# Substitutions in a minibinder against a RovC-like DNA binding domain

A tryptophan in a loop near the target's N-terminus lay where the two halves of this binding site met. To one side were strands with edges available for backbone hydrogen bonds, and to the other a largely hydrophobic helical surface. The target was a T6SS transcription factor RovC-like DNA binding domain-containing protein, and the binder had 64 residues.

Target sequence: MRGDGDPIRRLFWLPEYDPAVIAVHAEPIPPSDPEAFDIAQYADMSDLAMDKLGAEFLVLDDGIHQIELQVCSGTLSNGPVRLRCDIGLFKGSEAKALTVLRLGAFRRLGRFPNSLFPPERRAPKWAVALQAYDGMVAGASHREIACVLFTEQFVREEWKGGSTFLKGRIQRLLRYGRKMVDGDYKTLLQ

Starting binder: MKTFKQQLAEDVVRLAKEDGEAVKPLYSLNGDDDDDDSSRNVIIDPEGASPEVQYKLAILMALR

Every structure and binding change here was predicted by a computational model, and none was measured.

At the start, the binder's two strands paired with the target around Phe12 and Met50, while its second helix reached from the target's Trp13 across Trp126, Leu130 and Tyr185. Each trial made substitutions in the current lead, the best binder so far, and was compared with it.

## Trial 1: phenylalanine 4 to leucine, tyrosine 55 to isoleucine, leucine 57 to valine

Consider these substitutions, which together worsened predicted binding. In the first helix, Leu4 lost the phenylalanine's contact with the target's Ala127 and Leu130. In the second, Ile55 no longer reached target Met180, while Val57 kept target Trp13 and added Tyr17. Smaller side chains may have covered the helical surface less well. The starting design remained the current lead.

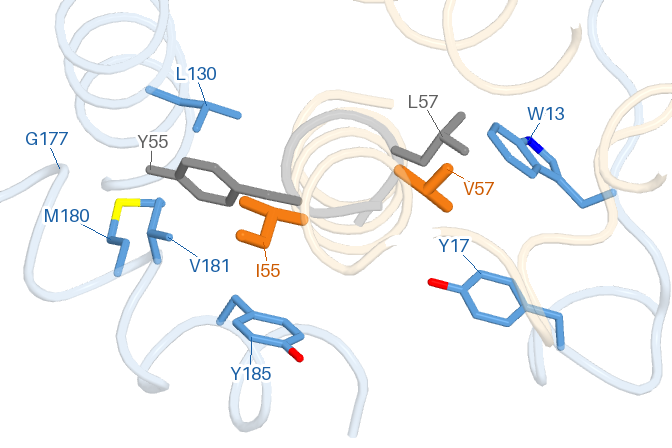
Tyrosine 55 to isoleucine and leucine 57 to valine near target Trp13, Leu130 and Tyr185, with old side chains gray, new ones orange and target residues blue. The close-ups each come from a single predicted structure, whose polar contacts are dashed; the text counts only contacts that most of the models share.

## Trial 2: leucine 29 to valine, aspartate 36 to glutamate, valine 42 to phenylalanine

The predicted effect on binding was neutral, and the set was dropped. Loop residue Leu29 had touched the target's Leu48, Ala49, Met50 and Glu56. Valine kept only Leu48 and lost the backbone hydrogen bond to it, and binder Asn30 lost its hydrogen bonds too. Glu36 gained a salt bridge to target Lys52, possibly compensating, while Phe42 preserved the strand pairing.

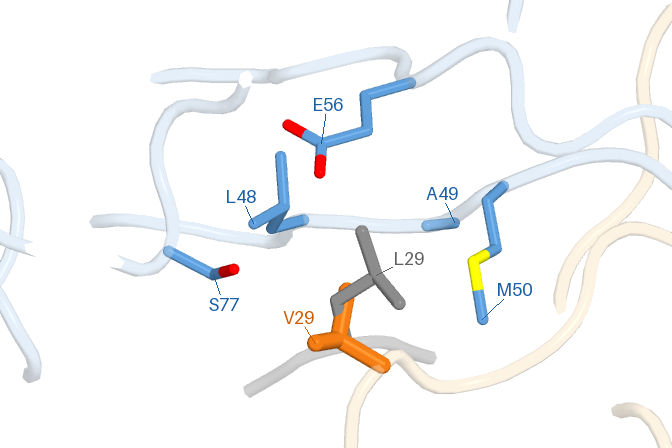
Leucine 29 to valine beside target Leu48, Ala49, Met50 and Glu56.

## Trial 3: lysine 17 to tyrosine, leucine 26 to methionine, arginine 64 to isoleucine

This variant's predicted affinity came out behind the current lead's, so it was discarded. Position 17 stayed on the fringe, and Met26 added target Phe57 to the first strand's contacts. At the C-terminus, Ile64 touched the target's Trp13 and Gln66 but could not replace the arginine's salt bridge to Asp18, a plausible cost.

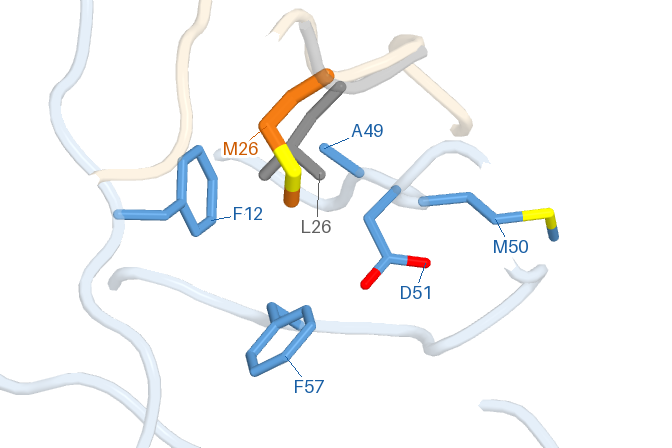
Leucine 26 to methionine among target Phe12, Met50 and Phe57.

## Trial 4: aspartate 45 to tryptophan, tyrosine 55 to lysine, alanine 62 to leucine

With these substitutions, the modelled complex seemed more loosely bound, and none was kept. Lys55 formed a salt bridge to target Asp134 but gave up the tyrosine's contacts with Leu130, Met180 and Tyr185, probably a poor trade on a hydrophobic patch. Binder Phe4 also came away. Trp45 touched only target Leu14, as the aspartate had, and Leu62 added target Ala123.

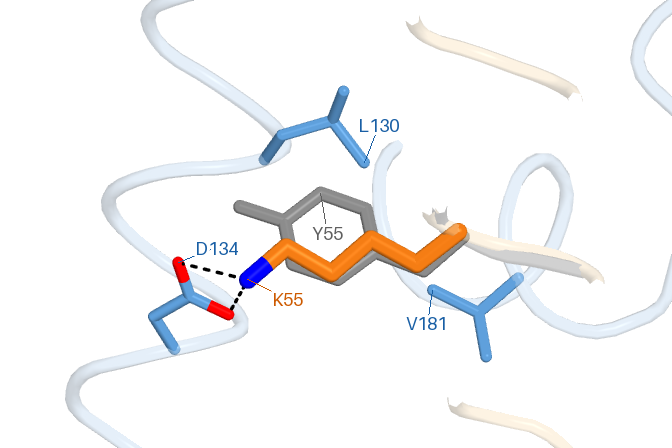
Tyrosine 55 to lysine near target Leu130, Asp134 and Val181, with the old binder laid onto the new pose.

## Trial 5: isoleucine 43 to alanine

Introduced into the current lead, this substitution produced a predicted gain in binding and was carried forward. In the second strand, isoleucine had touched the target's Phe12, Trp13, Leu14 and Phe57. Alanine kept just Phe12 and Leu14, while binder Arg64 picked up Trp13. The contacts alone did not explain the gain, though the branched isoleucine may have fitted awkwardly.

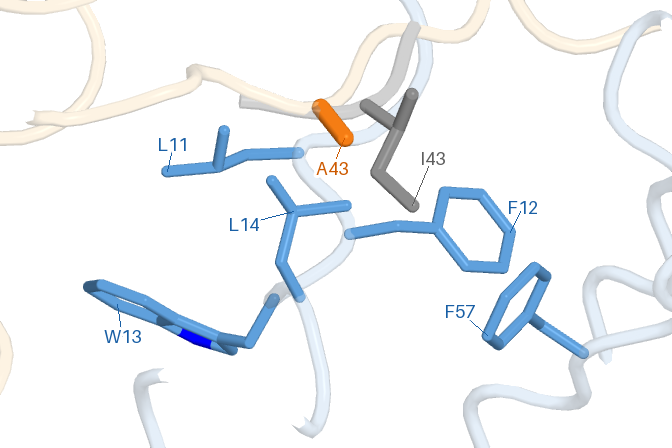
Isoleucine 43 to alanine beside target Phe12, Trp13, Leu14 and Phe57.

## Trial 6: glutamate 52 to leucine

The model judged this variant's binding equivalent to the current lead's, so glutamate stayed. In the second helix, leucine kept the contact with target Tyr133 and removed a negative charge near target Asp134, but binder Ile59 lost target Leu130. Either the repulsion was mild or the changes cancelled.

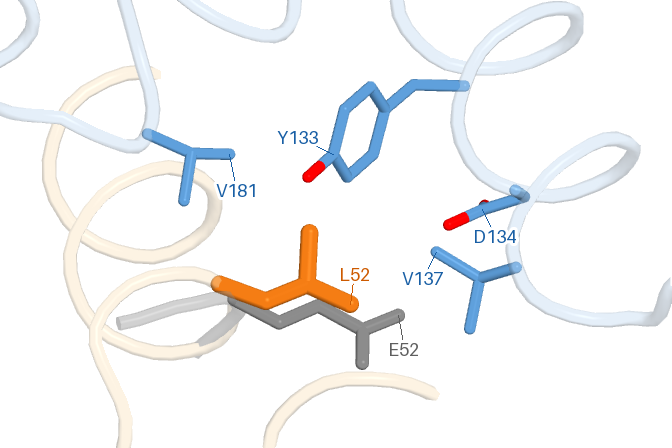
Glutamate 52 to leucine near target Tyr133 and Asp134.

## Trial 7: alanine 43 to lysine

This substitution greatly worsened predicted binding and was dropped. Lysine still touched the target's Phe12 and Leu14 and even gained a salt bridge to Asp51, while binder Pro51 lost target Val181. Placing a charge among hydrophobic side chains probably cost more in lost hydration than the salt bridge repaid.

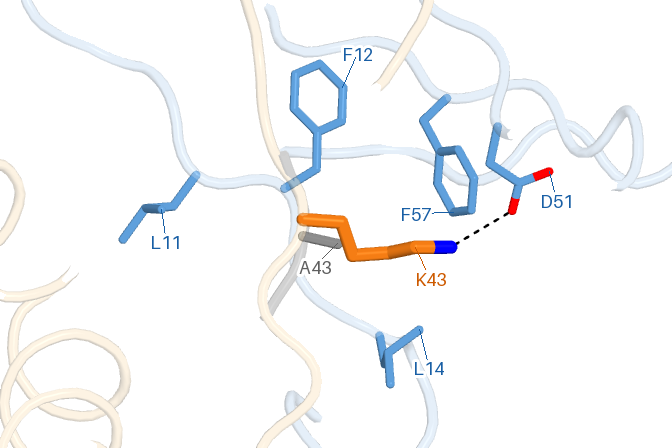
Alanine 43 to lysine with target Phe12, Leu14 and Asp51.

## Trial 8: lysine 17 to arginine, leucine 29 to glutamate, proline 46 to aspartate

The effect was a large reduction in predicted binding, and the current lead stood. Glu29 retained only target Met50, losing the backbone bond to Leu48, and binder Asn30 let go of target Ser46. Arg17 drifted from target Ile8, while Asp46 stayed against target Tyr17. Valine had caused similar losses at 29 in a neutral trial, so the new charge near target Glu56, or the accompanying substitutions, may have mattered more.

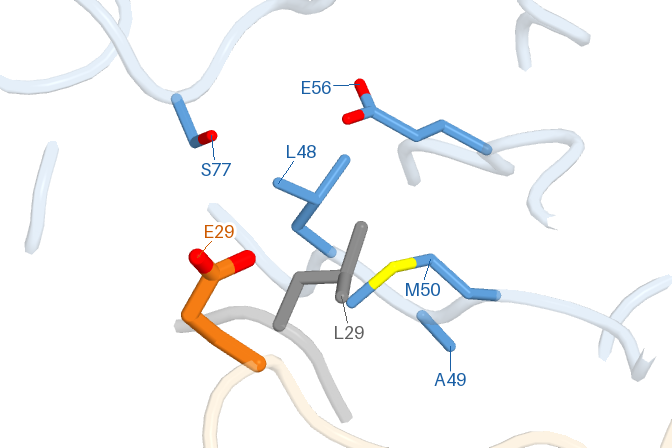
Leucine 29 to glutamate near target Leu48, Met50 and Glu56.

## Trial 9: aspartate 36 to glutamate, aspartate 37 to glutamate, asparagine 41 to tryptophan

In predicted affinity, this variant came out behind, and it was set aside. Neither loop position held the target, before or after. Trp41 extended the asparagine's contact with target Phe12 to Arg10, Asp47 and Ala49, while binder Ile59 lost target Leu130. These contacts offered no clear explanation.

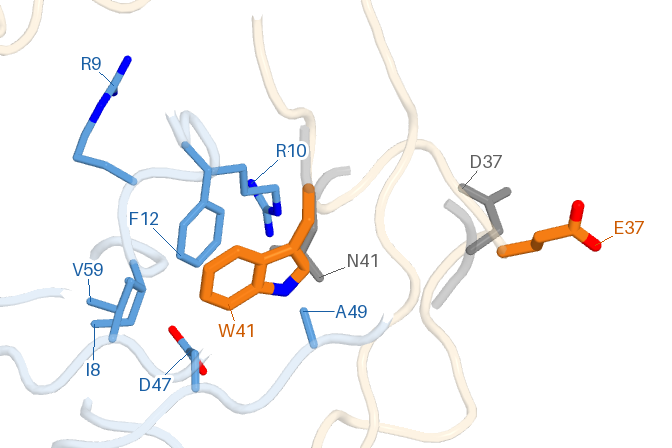
Asparagine 41 to tryptophan and aspartate 37 to glutamate, with target Arg10, Phe12, Asp47 and Ala49.

## Trial 10: tyrosine 27 to glutamate, glycine 48 to lysine, alanine 62 to arginine

With these substitutions, the modelled complex seemed more tightly bound, and it became the current lead. Glu27 kept the first strand's backbone bond to target Met50 but shed contacts with Asp51 and Lys52. Position 48 still made no lasting contact. Arg62 kept target Trp126, added Leu188 and formed a salt bridge to Glu120, despite nearby Arg122. Arginine's long chain and charged tip plausibly suited this mixed surface, though it was not tested alone.

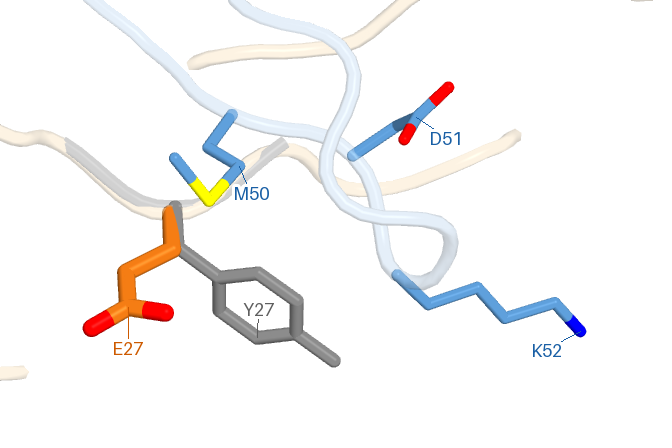
Tyrosine 27 to glutamate beside target Met50, Asp51 and Lys52.

## Trial 11: leucine 29 to isoleucine, alanine 43 to arginine, proline 46 to tyrosine

These substitutions produced a predicted loss in binding and were not retained. Ile29 preserved the leucine's contacts, and Tyr46 added target Leu189. Arg43 reached target Phe57 and, like lysine earlier, paired with Asp51. A charge beside the target's Phe12 and Leu14 was again a likely liability.

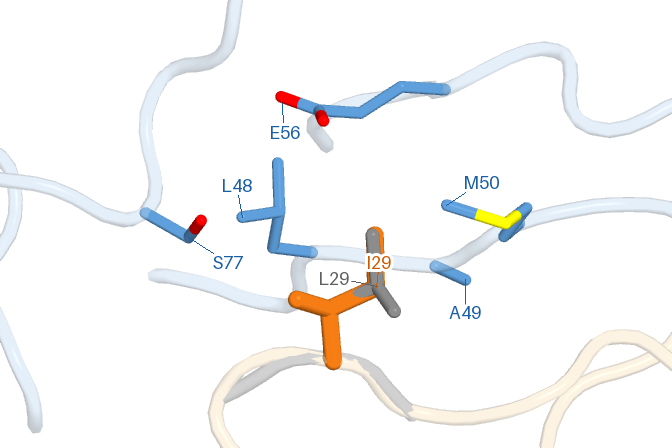
Leucine 29 to isoleucine against target Leu48, Ala49, Met50 and Glu56.

## Trial 12: glutamine 54 to proline, leucine 60 to isoleucine, arginine 64 to lysine

Predicted binding was judged far worse, and the variant was discarded. The model could not place it reliably, so its contacts were unknown. Previously, Gln54 had hydrogen-bonded to target Tyr185, Leu60 and Arg64 had touched target Trp13, and Arg64 had paired with target Asp18. Proline, which lacks a backbone NH, may have disrupted the second helix.

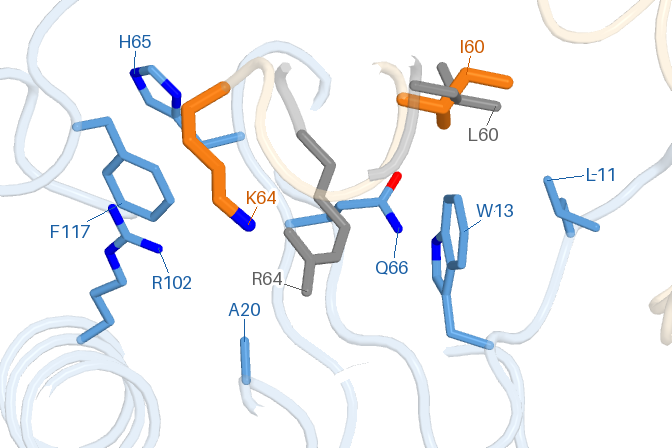
Arginine 64 to lysine and leucine 60 to isoleucine near target Trp13 and Gln66, with the variant laid onto the earlier design's pose.

## Trial 13: proline 25 to valine, serine 39 to aspartate, arginine 40 to aspartate

Consider this set, which improved predicted binding and was carried forward. Position 25 stayed out of the interface. Asp39 met the target's Pro7, Ile8 and Arg9, where serine had made no lasting contact. Asp40 lost target Ile8 but kept the backbone bond to Arg9, and binder Val42 gained target Ile8 and Leu11. An acidic loop may have complemented Arg9, although no salt bridge appeared and no substitution was isolated.

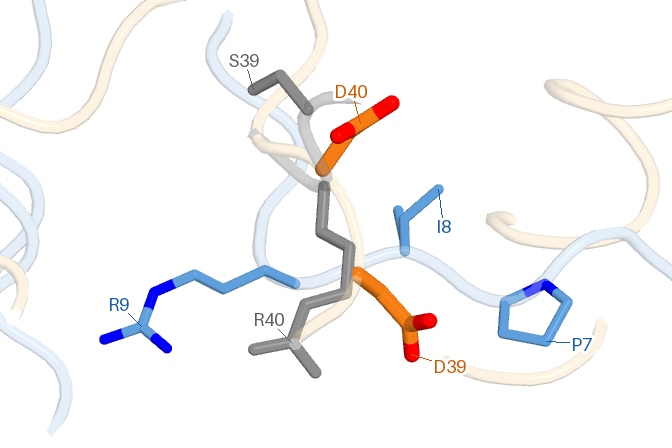
Arginine 40 to aspartate and serine 39 to aspartate beside target Pro7, Ile8 and Arg9.

## Trial 14: leucine 29 to serine, valine 42 to isoleucine, tyrosine 55 to phenylalanine

The predicted effect was a reduction in binding, so the current lead was unchanged. Ile42 and Phe55 reproduced their predecessors' contacts. Ser29 kept its backbone bond to target Leu48 but lost Ala49, Met50 and Glu56, and binder Glu10 released the target's Gly5 and Asp6. Thinner packing or the missing tyrosine hydroxyl could have contributed.

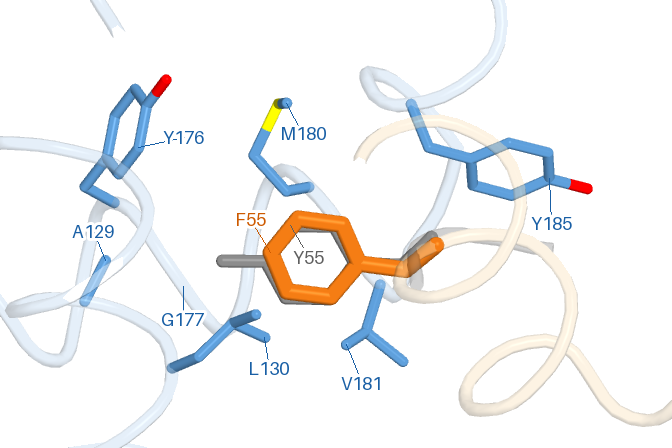
Tyrosine 55 to phenylalanine among target Leu130, Met180, Val181 and Tyr185.

## Trial 15: alanine 22 to glutamate

This variant's predicted affinity came out even with the current lead's, and alanine stayed. Neither residue engaged the target from this loop. Binder Gln6 and Glu10 gained hydrogen bonds to the backbone of target Ile8, without evident benefit.

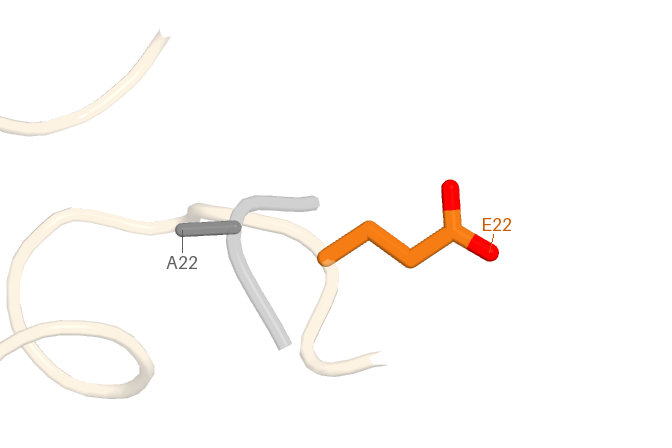
Alanine 22 to glutamate, with no target residue close enough to be drawn.

## Trial 16: valine 13 to glutamine

With this substitution, the modelled complex seemed much more loosely bound, and it was dropped. Glutamine still touched target Ile8 from the first helix, but binder Glu10 lost the target's Gly5 and Asp6, including a backbone bond. A longer, polar side chain probably suited Ile8 poorly, or disturbed the binder's own packing.

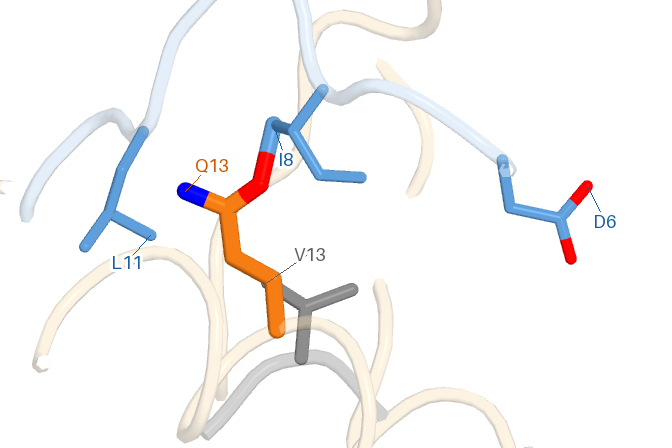
Valine 13 to glutamine near target Asp6, Ile8 and Leu11.

## Trial 17: alanine 9 to leucine, lysine 17 to arginine, alanine 43 to methionine

These substitutions produced no net change in predicted binding and were not kept. Leu9 settled against the target's Ile8 and Leu11, which alanine had only grazed. Arg17 exchanged a salt bridge to target Asp6 for a hydrogen bond to its backbone. Met43 added target Trp13 and Phe57, suggesting that a flexible, uncharged chain could be accommodated. Binder Glu10 lost its hold here too, so that loss alone seemed unlikely to explain the glutamine result.

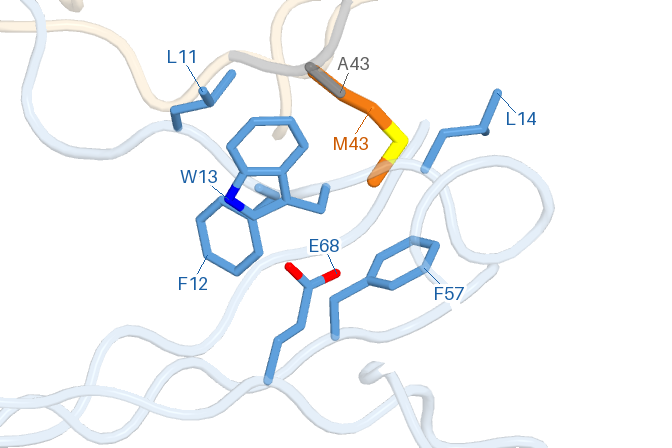
Alanine 43 to methionine among target Phe12, Trp13, Leu14 and Phe57.

## Trial 18: valine 13 to methionine, glutamate 47 to glycine, glutamate 52 to tyrosine

The model judged this variant's binding worse, and the current lead remained. Met13 added target Leu11, and Tyr52 added target Val137 and a hydrogen bond to Asp134. However, Gly47 lost the glutamate's hydrogen bond to target Tyr17, and binder Leu8 left target Leu130. Those losses, or extra bulk at 13, may have outweighed the additions.

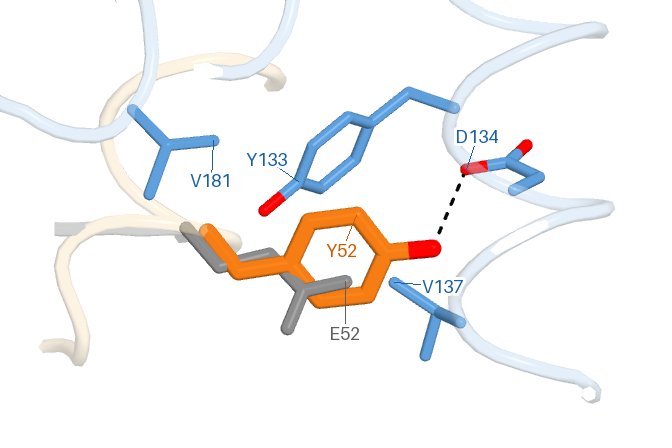
Glutamate 52 to tyrosine beside target Tyr133, Asp134 and Val137.

## The best design

The best design came from trial 13. It carried isoleucine 43 to alanine, tyrosine 27 to glutamate, glycine 48 to lysine, alanine 62 to arginine, proline 25 to valine, serine 39 to aspartate and arginine 40 to aspartate. Its predicted binding was far better than the starting design's, with a confidently modelled interface.

Final binder: MKTFKQQLAEDVVRLAKEDGEAVKVLESLNGDDDDDDSDDNVAIDPEKASPEVQYKLAILMRLR

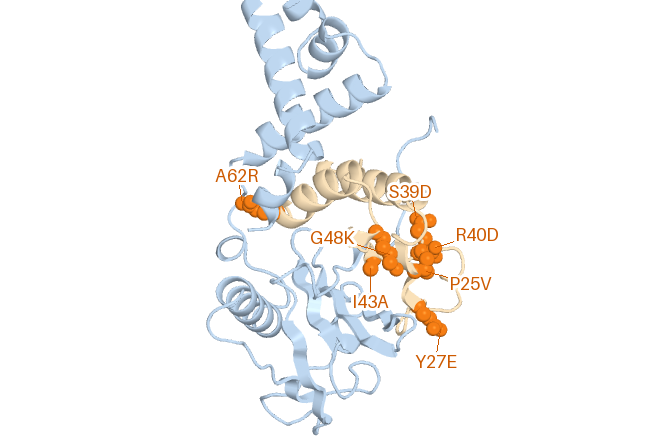
The whole final complex, with the target pale blue, the binder pale orange and side chains that differ from the start as orange spheres.

## What this target wants from a binder

The predictions favored backbone pairing from binder positions 27, 29, 40 and 42 to the target's Met50, Leu48, Arg9, Arg10 and Phe12. The clearest side-chain preferences came from single substitutions: alanine at 43, against target Phe12 and Leu14, and compact, nonpolar valine at 13, against target Ile8.

Evidence elsewhere came from combinations or retained contacts. It favored leucine at 29 and an intact second helix, with Tyr55, Ala58, Ile59 and Leu63 covering the target's helices and Leu57, Leu60 and Met61 around its Trp13. At the edges, the best design placed arginines at 62 and 64 by target Glu120 and Asp18, and aspartates at 39 and 40 by target Arg9.

The predictions argued against positive charge at 43, glutamine at 13 and, less directly, proline at 54 or replacing Tyr55. Added bulk and new salt bridges did not reliably improve predicted binding, and the favored designs mostly kept charges at the rim of the hydrophobic patches.